# A nanobody against a HicA-related toxin-antitoxin protein

The surface this nanobody covers is a largely hydrophobic loop and the face of a neighbouring helix on its target, a HicA-related toxin-antitoxin protein from Hyphomicrobiales. Nobody has measured binding here: every structure and outcome is a computed prediction.

Target sequence: MPLPGEDAGAPVPMSSKRLEKMRTNPRNDWTIEDIVKVCRDLGMNCHRPSSGSHYTVSSGFLVGALTVPYKRPIKPVYIRQLVSLADAHVRASSGGAGE

Starting nanobody: QVQLVESGGGLVQPGGSLRLSCAASGSTFGIYITGWYRQAPGKQRELVAHISTRGIIRYADSVKGRFTISRDNAKNTVYLQMNSLKPEDTAVYYCNEKVYTLSVGPPPSLEVYESWGQGTQVTVSS

The two are predicted to dock like this:
Amino acid sequence: MPLPGEDAGAPVPMSSKRLEKMRTNPRNDWTIEDIVKVCRDLGMNCHRPSSGSHYTVSSGFLVGALTVPYKRPIKPVYIRQLVSLADAHVRASSGGAGE
Amino acid sequence: QVQLVESGGGLVQPGGSLRLSCAASGSTFGIYITGWYRQAPGKQRELVAHISTRGIIRYADSVKGRFTISRDNAKNTVYLQMNSLKPEDTAVYYCNEKVYTLSVGPPPSLEVYESWGQGTQVTVSS
């Protein structure tokens, strides 16, 4: 998904309230739909395989990807990994503001 | 180690155009971000535009609609086409390349590898 900076009038938030809730409570009853919403809010890729039991989450700005089993509830380890990936994505996409 | 060579700077009248080039060597895999930053005297360096190897682009608000960043993968070169130049665009323009690598193991770690070019002067003046 492209960053919204060159798209007139359609901002993509560089933060997500859902991500912040995940950060503070990774043991909550999170679902794959919650992860998809976070990816949409932040402009990350979330790919559903044609077969298999997992989603791949990645960023157009990072080397590295997260593989998340989609069985509910999503285990806390994957929620913490998503938060780390999302933080890295936001940092990389900003180009190190203030440099 | 990535080495960056910039070209295309110069003196131009307001309303004019310049095209900056950043040729990179040593980049071989993955996702990396090549960008243009600028710094005017007495000011902080600021992002102008960047592009990832996957084609994901970001522009500073001050240059949207006037500047275009692009990548030629065959030449491993990133371009900044600067149109409708204004005196406030006067600065030294630097090419930068970053690789952000996330390991999600315990604990998660983020590594950033970064290279800068020497800079090229752009002067917009009557």

Numbering runs sequentially along each chain, with no antibody scheme applied. At the start, the binder's CDR1 and CDR2 gather around target F61, while CDR3 pairs with the backbone of target V63 and lies along the helix from Q81 to A92. All substitutions are in the binder. Each variant is compared with the working design, the best one so far.

## The helix and its surroundings

Would you expect Y59F, L102K, V104M and L110A together to loosen the binder's hold? Yes, it is predicted to loosen, and the variant has no reliable placement on the target. In the working design, CDR3 residues L102, V104 and L110 cover target L85, Q81 and the A88/R91 pair respectively, while Y59 in CDR2 only grazes target E6. A charge beside L85 or a smaller side chain at 110 could be costly, but neither is isolated.

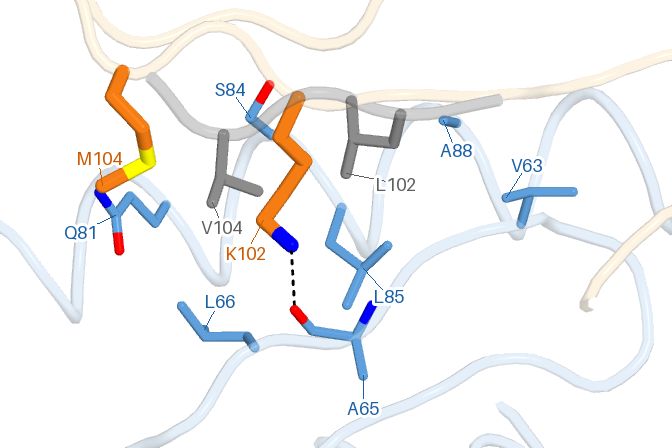
L102K and V104M near target V63, Q81 and L85, with old side chains in gray, new ones in orange and target residues in blue. In every panel, a dashed line is a polar contact in that particular model; some don't hold up in repeat predictions, and the text doesn't count them.

If we swap in R58Y, does the binder hold on any differently? Yes, it is predicted to lose hold. R58 in CDR2 only brushes target E6, M14, S93 and S94, and the tyrosine variant finds no convincing position. Losing a positive charge near E6 may matter, though such faint contacts explain little.

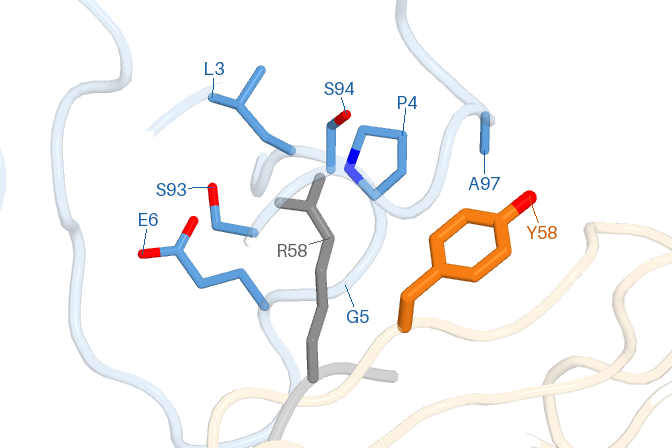
R58Y with target E6, S93 and S94.

What happens to binding with R58T, Y100V, L110Y and E114H? It likely goes down, and the modelled complex becomes uncertain. CDR3's Y100 rests against target L62, R91 and A92 and shares a backbone hydrogen bond with V63. Valine could keep that bond but would cover less surface. The variant also removes R58 and enlarges L110, so blame is hard to assign. E114, also in CDR3, has no lasting contact to lose.

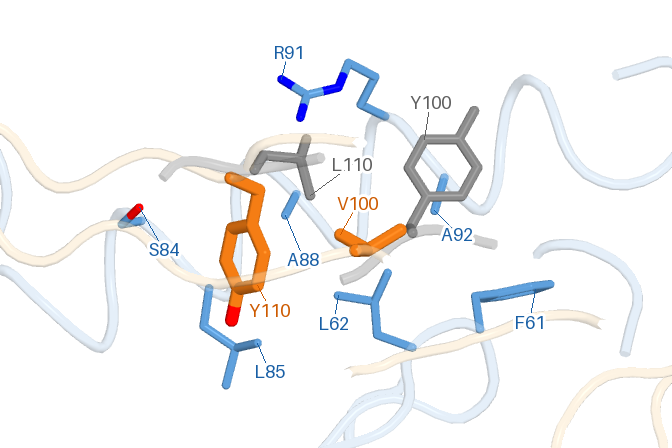
Y100V and L110Y among target L62, A88, R91 and A92.

## Around target F61

Do I33L, I57T, P108A and E114S improve complementarity? No, predicted binding worsens, with no dependable arrangement of the two chains. Binder I33 in CDR1 meets target F61, P108 in CDR3 meets S84, and I57 in CDR2 skims E6. Leucine changes the shape offered to F61, and alanine may relax a loop that proline stiffens. Any of the four could contribute.

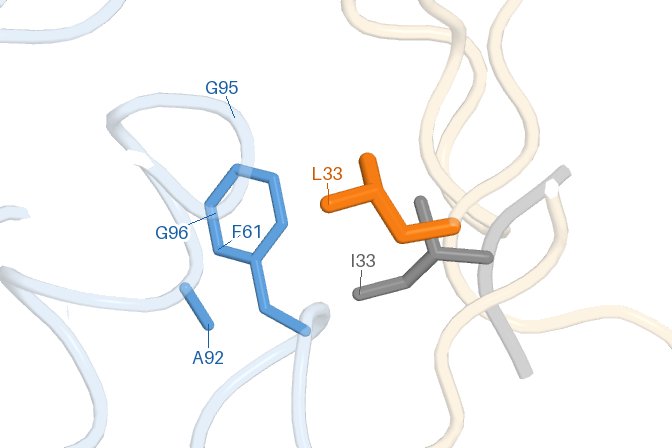
I33L beside target F61 and A92.

Were the binder to carry I31W, I33E, Y100F and P108T, how would it fare? Likely worse than the working design, and where it would sit is unclear. CDR1's I31 and I33 both touch target F61, and I31 also touches L62. Tryptophan may crowd that patch, while glutamate would bring a charge against a hydrophobic ring. The lost Y100 hydroxyl and P108 ring cannot be judged separately.

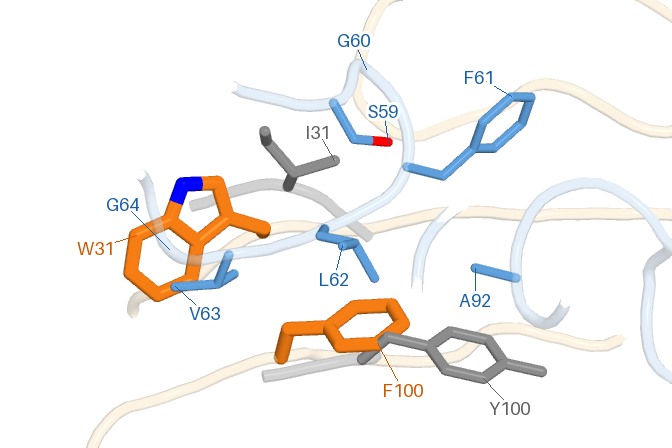
Y100F and I31W near target F61, L62 and V63, with the variant laid onto the earlier design's pose.

Can you tell whether I31Y with I33T compromises binding? It does in the prediction, which settles on no clear complex. Of the two isoleucines against target F61, one becomes bulkier and the other smaller and more polar. Either change might spoil the fit.

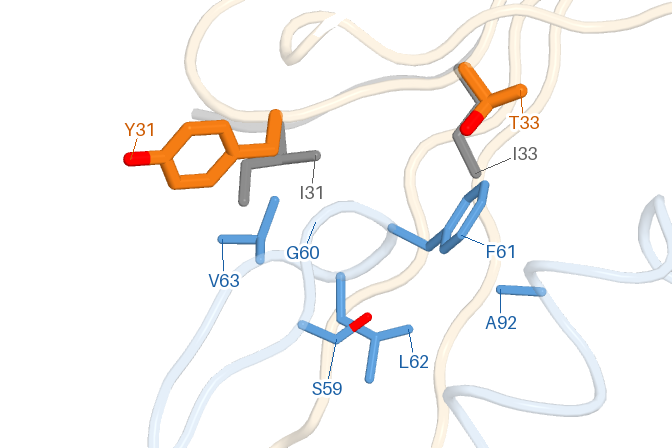
I31Y and I33T around target F61 and L62.

Would you expect I33M to loosen the hold? Yes, the computed hold is looser. Methionine is still hydrophobic, yet the I33 contact with target F61 gives way to an uncertain placement. Together with the leucine, glutamate and threonine variants, this suggests a preference for isoleucine's particular branched shape, although only methionine is tested alone.

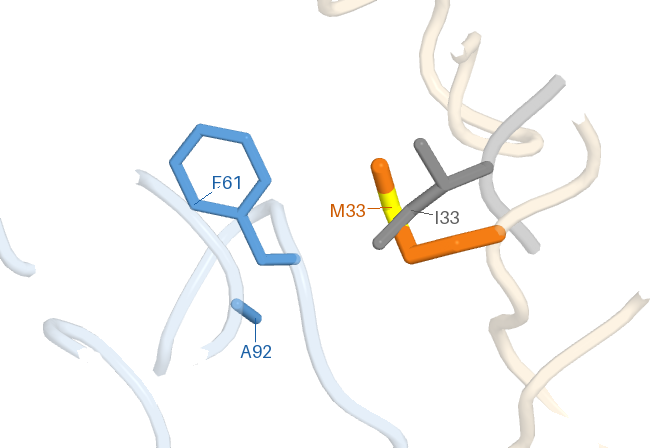
I33M next to target F61 and A92.

## Along the loop and its margins

If we swap in R54N, does the hold change? Yes, it is expected to weaken, and the binder cannot be placed with any assurance. R54 in CDR2 makes only glancing contact with target G60, which hardly accounts for the result. Asparagine is shorter and neutral, so reach or charge may count.

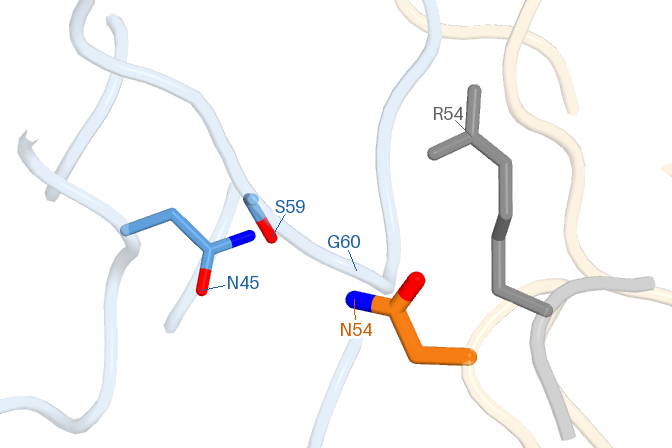
R54N near target S59 and G60.

What happens to binding in the T101R variant? It likely falls. CDR3's T101 lies against target V63, between the two binder residues that hydrogen-bond to that valine's backbone. With arginine, no trustworthy complex emerges. A long, charged side chain is plausibly a poor partner for this small hydrophobic one.

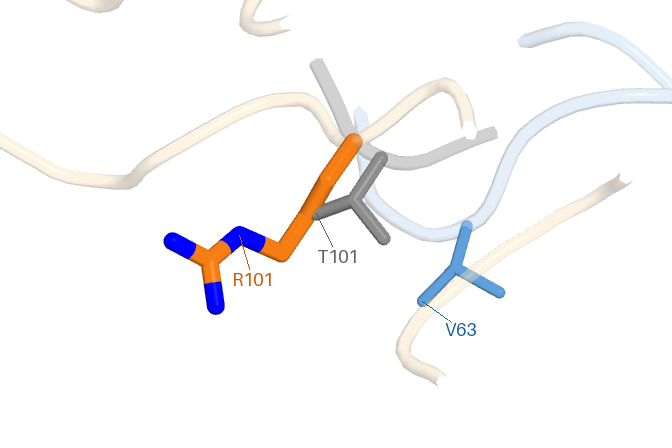
T101R beside target V63.

Do L110M and E114H improve the fit? No, modelled binding worsens and the docking becomes doubtful. Binder L110 sits against target A88 and R91, whereas E114 holds no steady contact, making the leucine the more obvious suspect. However, every variant that replaces L110 also changes something else.

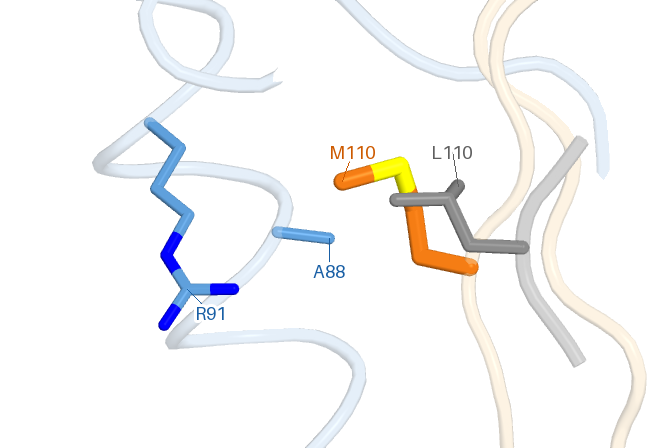
L110M with target A88 and R91.

Were the binder to carry S52V, how would it compare? Likely worse than the working design, with its position left unresolved. S52 in CDR2 hydrogen-bonds to the backbone of target G60 and touches F61. Valine has no hydroxyl and takes more room, so it probably forfeits that bond and may crowd the loop.

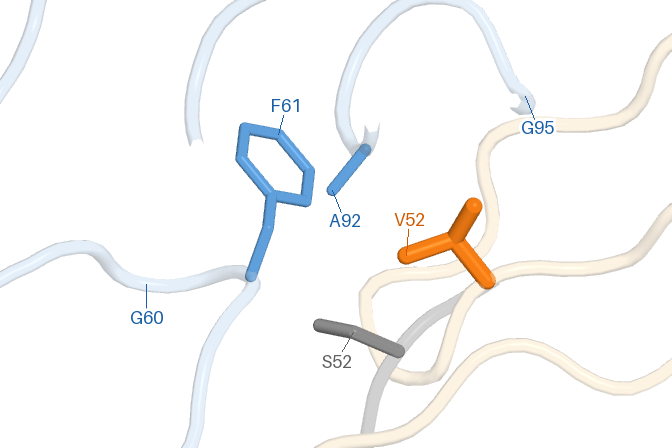
S52V near target G60 and F61.

Can you tell whether R54K with T101V compromises binding? It doesn't: predicted binding strengthens, and this variant becomes the working design. Binder K54 settles against target G60, which arginine only grazed. V101 keeps the V63 contact, and binder R58 now leans on target S94. Lysine preserves the charge that asparagine removed, and valine offers V63 a compact, nonpolar partner. Both make chemical sense, but their shares of the gain are unknown.

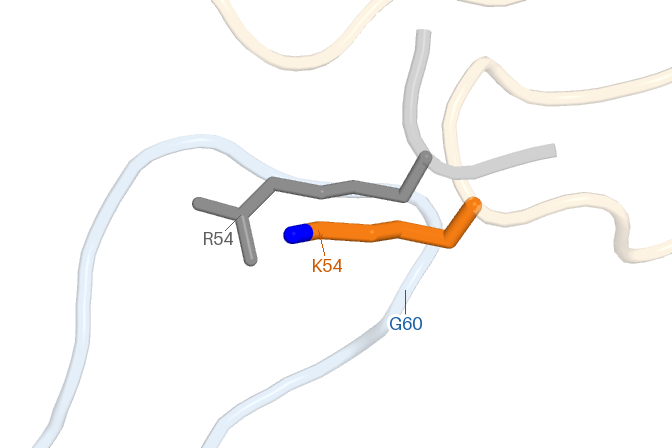
R54K beside target G60.

## The helix face and its end

Would you expect L102F to loosen the hold? No, it is predicted to tighten greatly, and F102 is carried forward. Like leucine, it keeps the backbone hydrogen bond with target V63 and the contact with L85, but its ring also reaches S84 and A88. Broader coverage of the helix appears to outweigh the loss of a hydrogen bond between binder V104's backbone and target Q81. A hydrophobic preference here would also fit the earlier variant containing L102K.

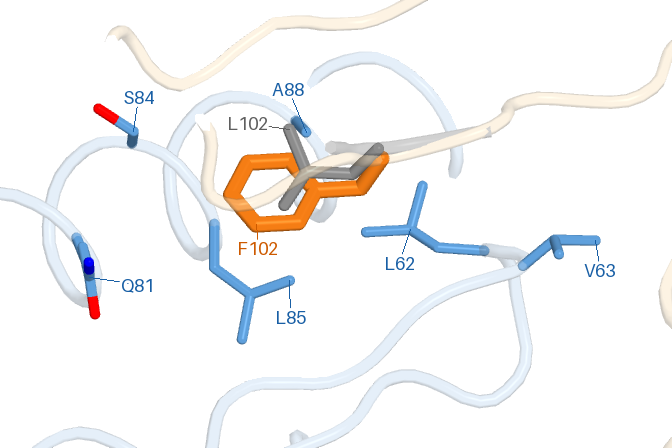
L102F with target V63, S84, L85 and A88.

If we swap in H50T, does the binder hold on any differently? Not really: the prediction is about the same, so the working design keeps histidine. H50 in CDR2 touches target F61 and S93 and hydrogen-bonds to the S93 backbone. Threonine gives these up and merely brushes G95, while binder framework residue L47 picks up target A97. Either the new contact compensates, or the histidine contributes less than its contacts suggest.

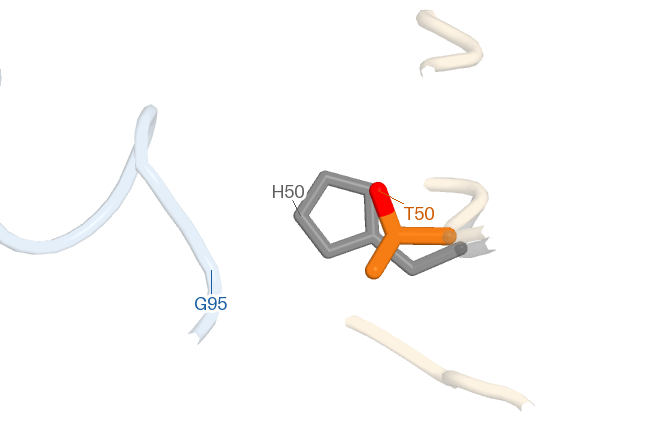
H50T near target G95, with the old binder laid onto the new pose.

## The CDR2 side of the interface

What happens to binding with I31N, G55L, I56L and I57T? It likely goes up, and all four enter the working design. The binder shifts on the target. N31 trades isoleucine's F61 contact for G60, still touches L62, and hydrogen-bonds to the backbones of S59 and L62. A small amide may suit this loop edge better than the aromatic rings tried earlier.

CDR2 now engages the target's N-terminal stretch. Binder positions 55 and 57 had no steady contacts just before, but L55 meets D7, T57 meets G9 and A10, and both pair with the A10 backbone. T57 also hydrogen-bonds to that backbone through its side chain, and L56 adds V12 to its G60 and F61 contacts. In the binder's framework, R19 touches target L3 and forms a salt bridge with E6, which also hydrogen-bonds to binder S70. No single substitution can take the credit, and I57T also appeared in a variant that fared worse.

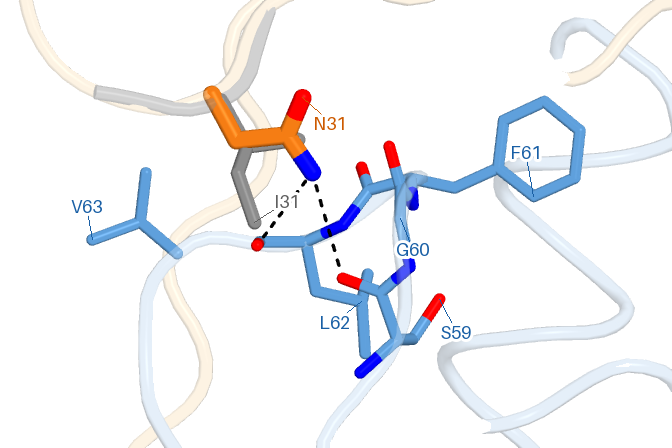
I31N with target S59, G60 and L62, with the old binder laid onto the new pose.

Do T57I and K98L improve complementarity? No, computed binding worsens sharply, and the working design stands. I57 loses threonine's contacts with target G9 and A10, hydrogen bonds included. In CDR3, K98 only skimmed target G95, whereas L98 meets R91. Binder F102 gains target L66 but loses A88, and binder Y37 loses its hydrogen bond to the G95 backbone. The missing hydroxyl at 57 is a plausible cause, but K98L may share the blame.

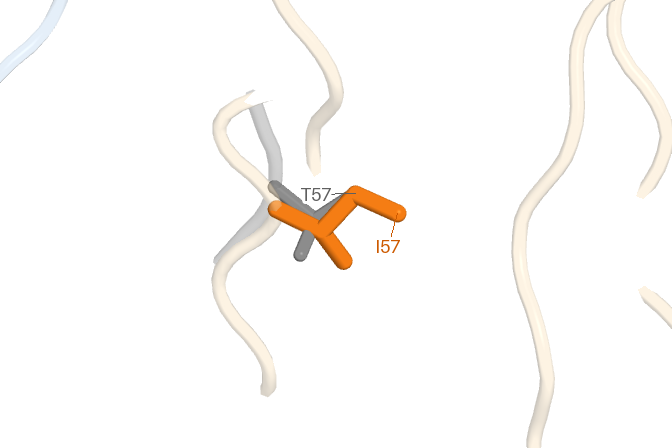
T57I, with the old binder laid onto the new pose and no target residue close enough to be drawn.

## What this target wants

The best design carries I31N, R54K, G55L, I56L, I57T, T101V and L102F. It is predicted to bind far better than the start, with a confidently modelled interface.

Final nanobody: QVQLVESGGGLVQPGGSLRLSCAASGSTFGNYITGWYRQAPGKQRELVAHISTKLLTRYADSVKGRFTISRDNAKNTVYLQMNSLKPEDTAVYYCNEKVYVFSVGPPPSLEVYESWGQGTQVTVSS

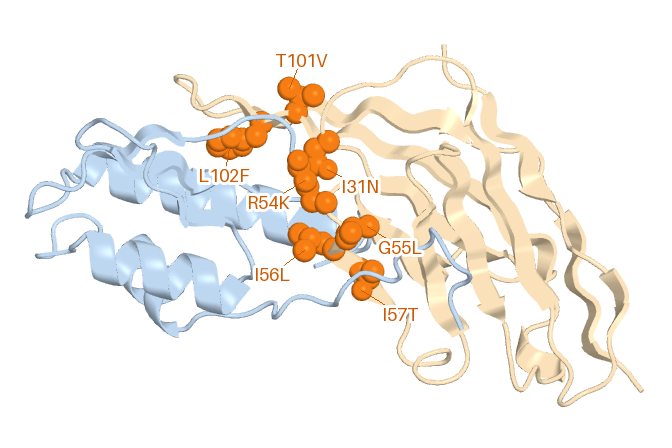
The whole final complex, with the target in pale blue, the binder in pale orange and side chains that differ from the start as orange spheres.

Against the target's helix, the predictions favor a large hydrophobic ring at binder position 102, the clearest gain from a single substitution. Y100 and F102 pair with the target's V63 backbone, with a compact side chain such as valine between them. V104, P108 and L110 cover more of the helix, though none is tested alone.

Around target G60 and F61, they favor branched, hydrophobic I33, the small hydroxyl of S52 and a long, positive side chain at 54. R58 is worth keeping, while position 50 tolerates threonine. As a group, N31, L55, L56 and T57 are favored, combining hydrogen bonds to the target's backbone with hydrophobic cover that extends to its N-terminal stretch.

The predictions disfavor I33M, S52V, R54N, R58Y and T101R individually, and T57I with K98L strongly as a pair. Bulky rings at 31 and a charge at 33 or 102 also look best avoided, though that evidence comes only from combined substitutions.